# Mutating a minibinder against a DUF1488 domain protein

A phenylalanine on a target helix lay in the middle of the modelled site, its aromatic ring flanked by alanines and charged side chains. The target was a DUF1488 domain-containing protein from Pseudomonadota, and the binder was a helical minibinder of 91 residues. All structures and mutation effects came from computation, with nothing measured experimentally.

Target sequence: MSGRTEGPWAYQEQSDAYTHIVRGPNNRFICQLSQDSSGEIERTARLISAAPEMRDELQMLCDVLEAGADPLPVEVDARIAFARAAIAKANGEQP

Starting binder sequence: MMLEALIEFIRDSKMVAKRLGGIKDSILRDVAIEAFIKALEAYFSGEMSKKRTRKVLKSIRDSSVRQAPEDKEFIERTFKELMDEILGKEQ

That phenylalanine, target F82, was met by L28 and V31 from binder helix 2 and by I60, S63 and Q67 from helix 3. Each variant was compared with the parent, meaning the best design up to that point.

## Helix 3 and the surroundings of target F82

The pair S63W, in helix 3, and P69F, in the following loop, scored far below the parent. Binder S63 had hydrogen-bonded to target R79 and rested against F82, while binder P69 had touched target P8. The variant could not be placed reliably on the target, and this comparison did not separate the two mutations.

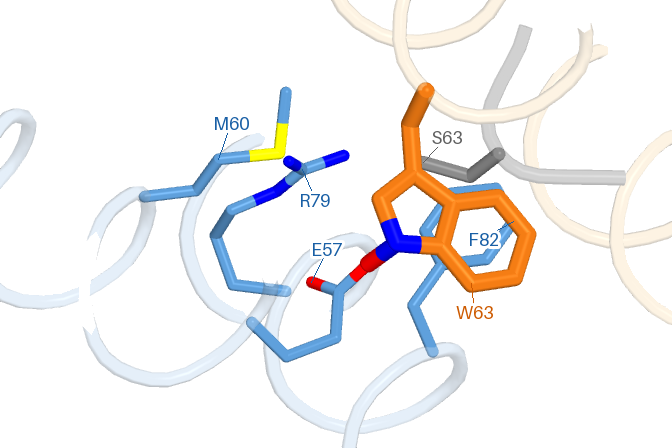
S63W is shown with the old side chain in gray, the new one in orange and target E57, M60, R79 and F82 in blue. Each close-up shows one of several predicted models, with close polar atoms joined by dashes; some don't hold up in repeat predictions, and the text doesn't count them.

S63W alone was also predicted to be strongly deleterious. The binding mode was again uncertain, so the tryptophan was enough to do the harm without P69F. Its large ring probably did not fit where serine had sat between target R79 and F82.

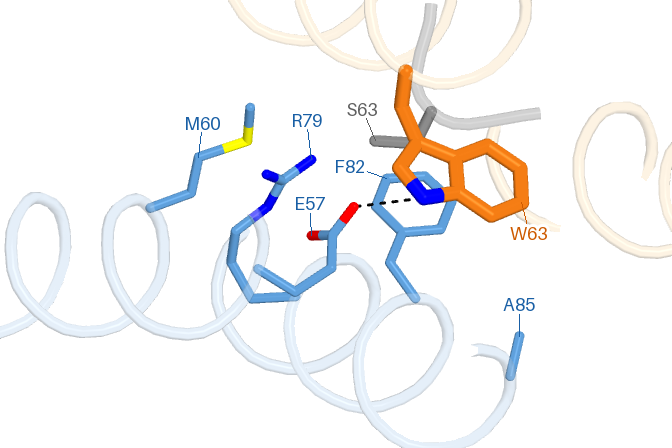
S63W is shown with target E57, M60, R79, F82 and A85.

Combining D25I, in the loop before helix 2, with V31F, within that helix, ranked lower than the parent. Binder D25 had grazed target P95, and V31 had lain against target A81 and F82. With no dependable model of the complex, the loss could not be assigned to either mutation.

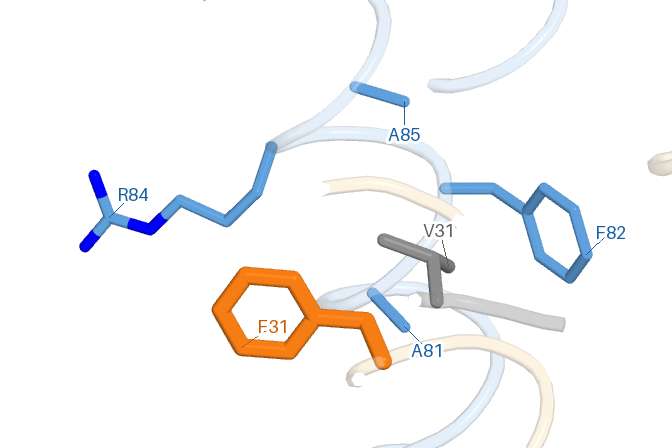
V31F is shown with target A81, F82, R84 and A85.

S63Y ranked far lower and gave no trustworthy binding geometry. Tyrosine retained a hydroxyl, but at the far end of a ring, where it presumably could not reproduce serine's short reach to target R79.

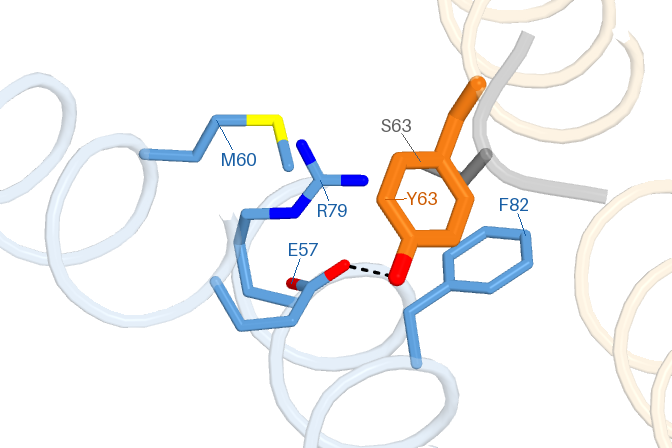
S63Y is shown with target E57, M60, R79 and F82.

## The connecting loop and helix 2

E47D, in the loop between helices 2 and 3, was predicted to be neutral. The glutamate had only brushed target L72, and the shorter aspartate kept the charge without any lasting contact. That marginal touch apparently mattered little.

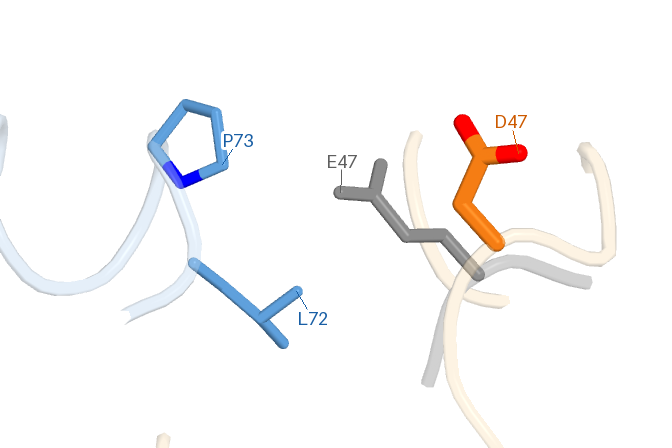
E47D is shown with target L72 and P73.

In helix 2, R29Y scored level with the parent. Neither arginine nor tyrosine engaged the target consistently, which probably explained the indifference to such different chemistry.

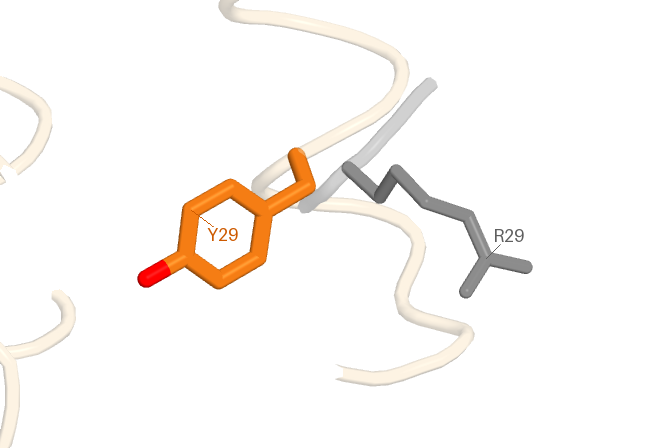
R29Y is shown with no target residue near enough to draw.

## Along the target helix from F82 to A88

Together, the helix 3 mutations S63V and Q67W were predicted to be strongly deleterious. Binder Q67 had hydrogen-bonded to target E57 and to the backbone of F82 and A86. Valine lacked the hydroxyl of S63, and tryptophan could not mimic the glutamine amide. Lost hydrogen bonds were therefore a plausible cause, although the complex was uncertain and neither mutation was isolated.

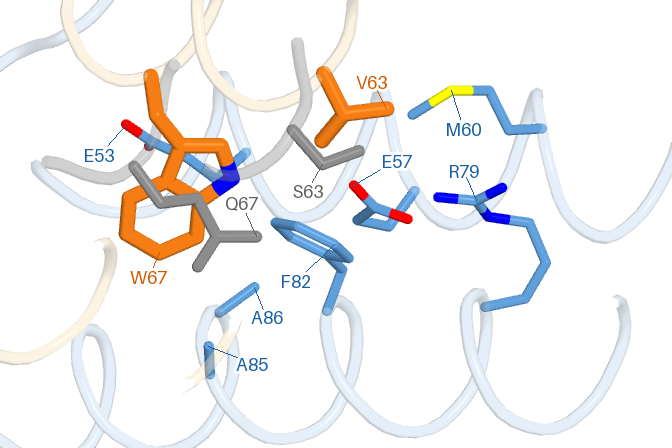
Q67W and S63V are shown with target E53, E57, M60, R79, F82, A85 and A86.

L28S, in helix 2, scored below the parent, which was still the starting design. Leucine had leaned on target F82, whereas the serine variant found no reliable placement. A small polar side chain may have been ill suited to this hydrophobic face of the helix.

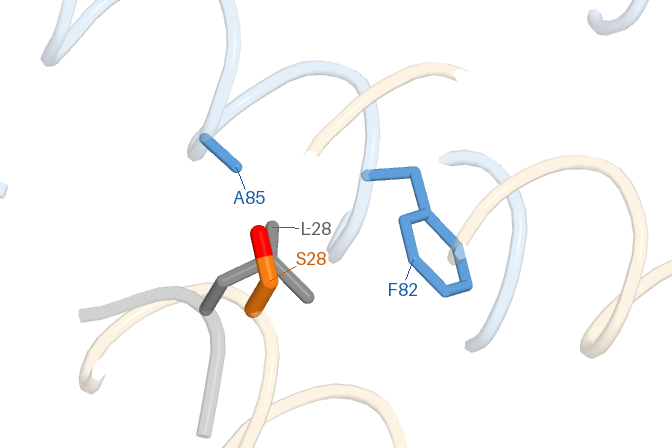
L28S is shown with target F82 and A85.

L28I ranked higher and became the parent. Isoleucine gave up the leucine's contact with target F82 and only skimmed A85. Elsewhere, binder K38 gained a salt bridge with target D77, and binder P69 lost its contact with target P8. The local contacts did not explain the gain, which may have reflected a small shift in how the binder sat.

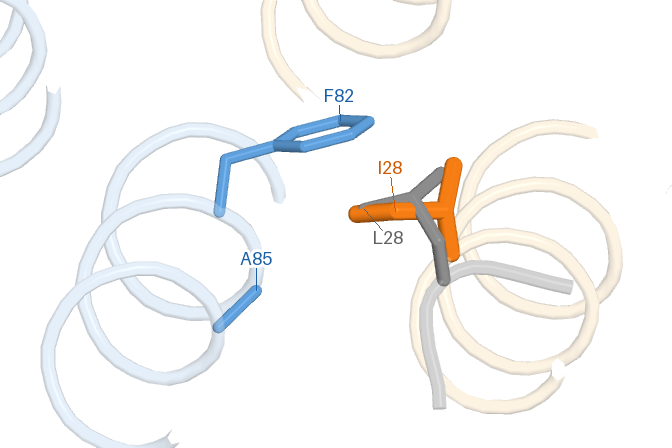
L28I is shown with target F82 and A85.

At the neighboring position, I27D was predicted to be deleterious. In the new parent, I27 had rested on target A85 and E93, but aspartate made only faint contact with Q94 and P95. Binder D25 also lost its packing against target P95. New hydrogen bonds from binder S59 and S63 to target R79 and E57, respectively, and a restored contact with target P8 did not compensate. Lost nonpolar surface and a negative charge near target E93 were likely costs.

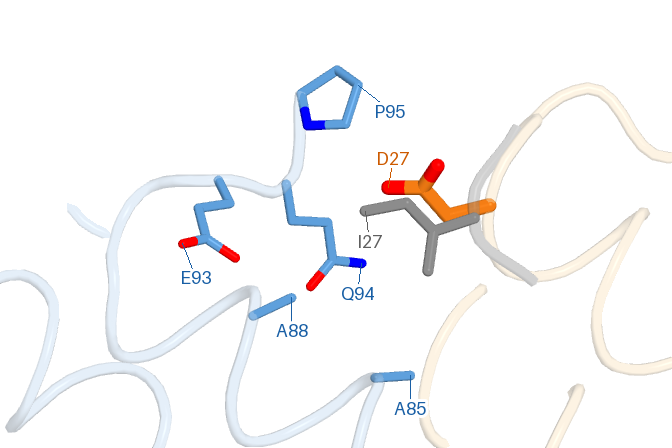
I27D is shown with target A85, A88, E93, Q94 and P95.

## The edge at target L72 to E75

The combination of E47K in the connecting loop and V56L in helix 3 scored far above the parent, and both mutations were carried forward with L28I. Binder K47 grazed target L72 just as glutamate had, while L56 kept the valine's contact with target E75 and also reached V74. Binder S59 gained a hydrogen bond to target R79, and Q67 settled against target A86. The K38 salt bridge was lost, as was a contact between binder S64 and target F82. The leucine's longer nonpolar reach offered one explanation, but neither mutation was tested alone.

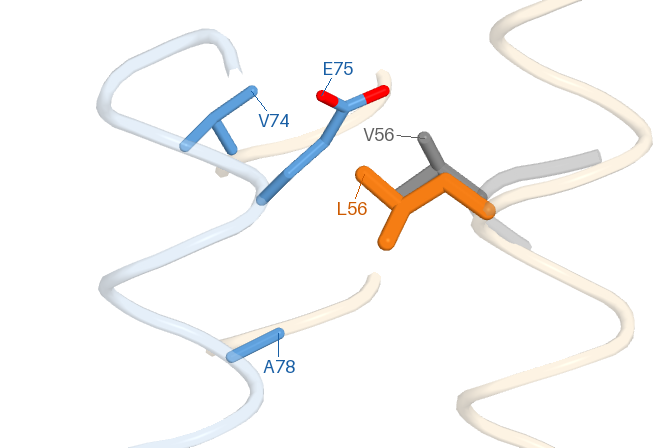
V56L is shown with target V74, E75 and A78.

## The target's tail and the patch around A81

The loop mutation D25L made no appreciable difference to the ranking. Aspartate had lain against target P95, whereas leucine only brushed Q94 and P95, and binder I27 picked up a contact with Q94. This edge seemed to offer a hydrophobic side chain little burial.

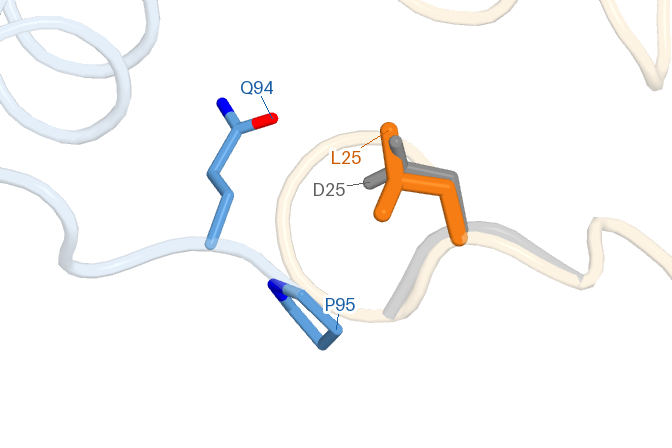
D25L is shown with target Q94 and P95.

V31A was predicted to be neutral. Alanine still touched target F82 but no longer reached A81. Binder I27 and I60 gained contacts with target A88 and A78, respectively, and the K38 salt bridge returned, perhaps offsetting the smaller side chain.

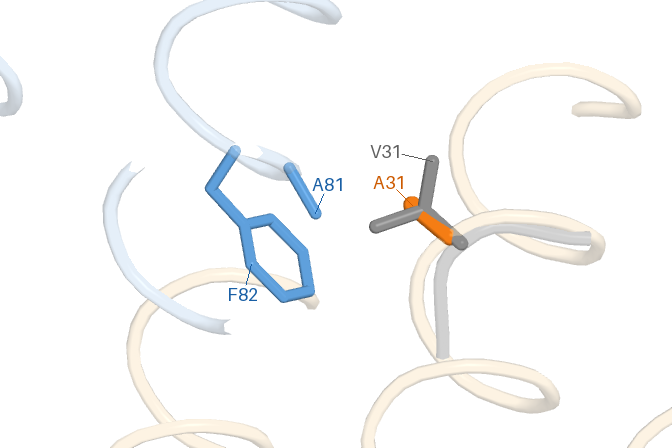
V31A is shown with target A81 and F82.

V31W likewise ranked alongside the parent. Tryptophan kept target A81 and exchanged F82 for R84 and A85. Binder I28 now met F82, I27 reached target A88, and K38 again paired with target D77. Position 31 thus tolerated a wide range of sizes in this parent, making bulk alone a doubtful explanation for the earlier result with D25I and V31F.

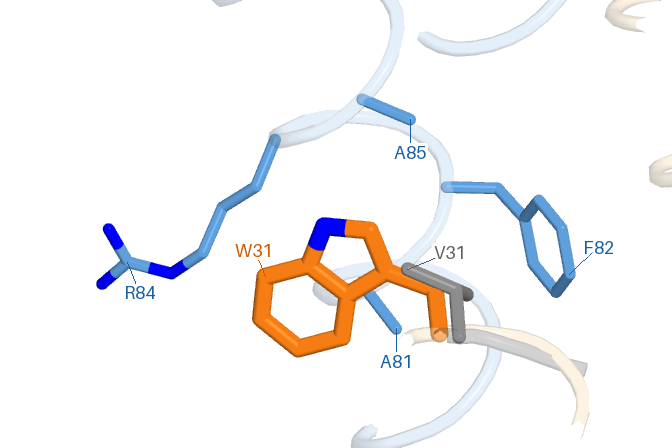
V31W is shown with target A81, F82, R84 and A85.

## The two ends of the interface

A42L in helix 2, paired with M48Y in the connecting loop, scored far below the parent. Binder L42 pressed on target V74, which alanine had scarcely reached. Methionine had covered target L72 and V74, but tyrosine instead lay against E75 and hydrogen-bonded to it. Binder L56 lost V74, and S59 lost its bond to target R79. The larger pair probably disturbed the fit around this hydrophobic patch, though their separate effects were unknown.

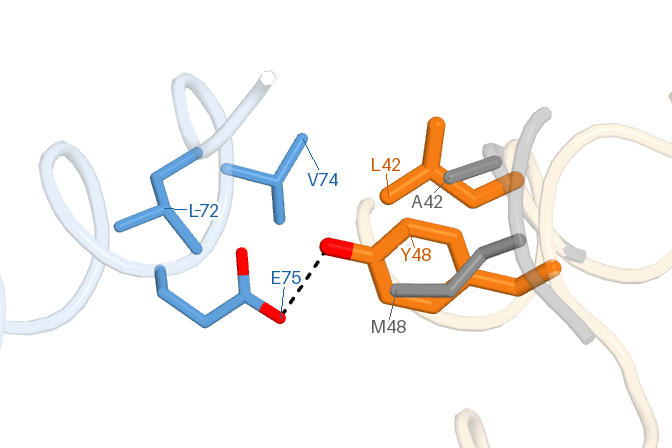
M48Y and A42L are shown with target L72, V74 and E75.

On its own, D25I was predicted to be neutral. Like leucine, isoleucine traded the aspartate's packing against target P95 for a light touch on Q94 and P95. This cast some suspicion on V31F in the earlier pair, but the parent had since changed.

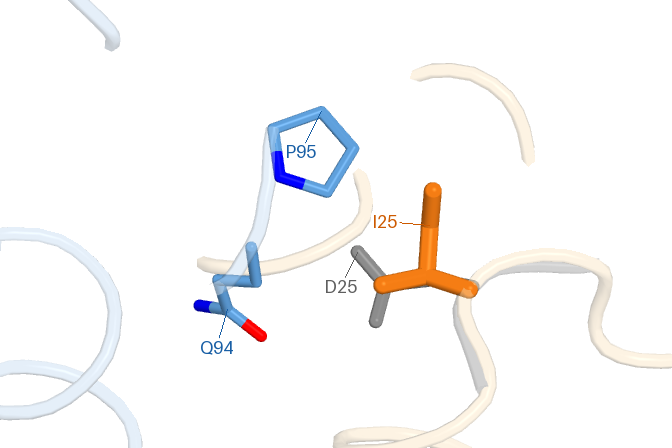
D25I is shown with target Q94 and P95.

## The hydrophobic faces of helices 2 and 3

L56F scored about the same as the parent. Phenylalanine preserved the contacts with target V74 and E75 and added A78, while binder I28 gained a contact with target F82. The extra packing brought no predicted benefit, suggesting that leucine already covered the useful surface.

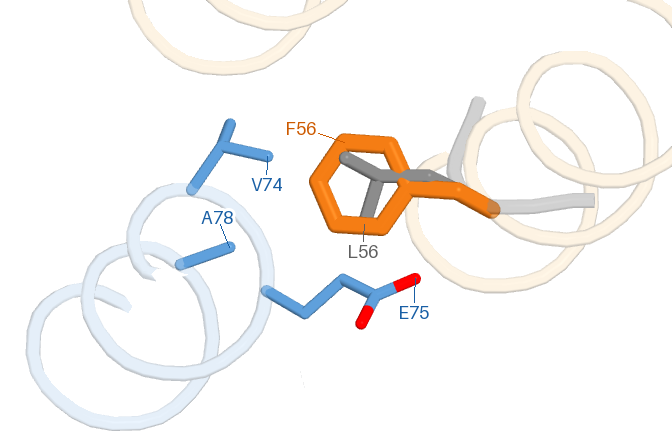
L56F is shown with target V74, E75 and A78.

With I28V, the ranking was essentially unchanged. Valine lost the isoleucine's slight touch on target A85, and binder Q67 no longer rested against target E53. Direct contact from position 28 therefore seemed dispensable, and a branched hydrophobic residue there may mainly have helped to position helix 2.

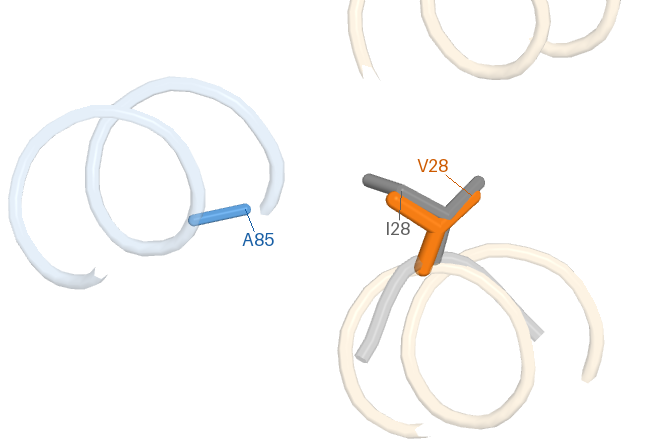
I28V is shown with target A85.

## What the target favors

The best design carried L28I, E47K and V56L. It ranked far higher than the start, and its interface was predicted with confidence.

Final binder sequence: MMLEALIEFIRDSKMVAKRLGGIKDSIIRDVAIEAFIKALEAYFSGKMSKKRTRKLLKSIRDSSVRQAPEDKEFIERTFKELMDEILGKEQ

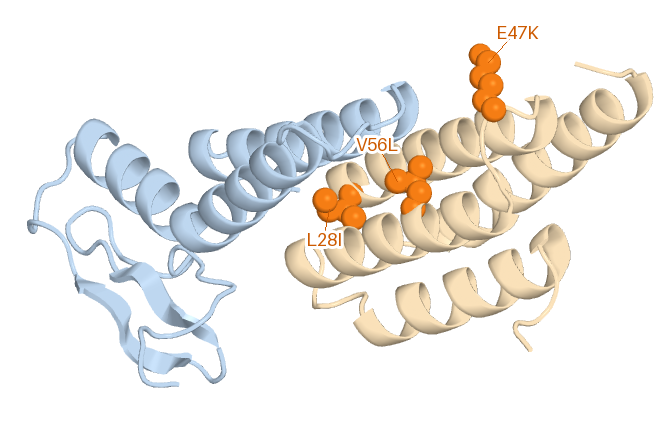
The final complex is shown with the target in pale blue, the binder in pale orange and the side chains that differ from the start as orange spheres.

The predictions favored nonpolar cover for target F82, supplied by binder V31 and I60, beside a polar network on helix 3. There, binder S59 and S63 hydrogen-bonded to target R79, R66 formed a salt bridge with target D56, and Q67 bonded to target E57 and the backbone of F82 and A86. At one end, binder M48 and L56 covered the target's L72 and V74 patch, while R52 paired with target E75. At the other, a hydrophobic I27 lay against target A85 and P95.

On the binder, the predictions preferred isoleucine or valine at 28, accepted leucine or phenylalanine at 56, and were indifferent to the single mutations tried at 25, 29, 31 and 47. They disfavored aromatic residues in place of the small, polar S63, aspartate at 27 and serine at 28, along with the pairs S63V with Q67W, A42L with M48Y, and D25I with V31F.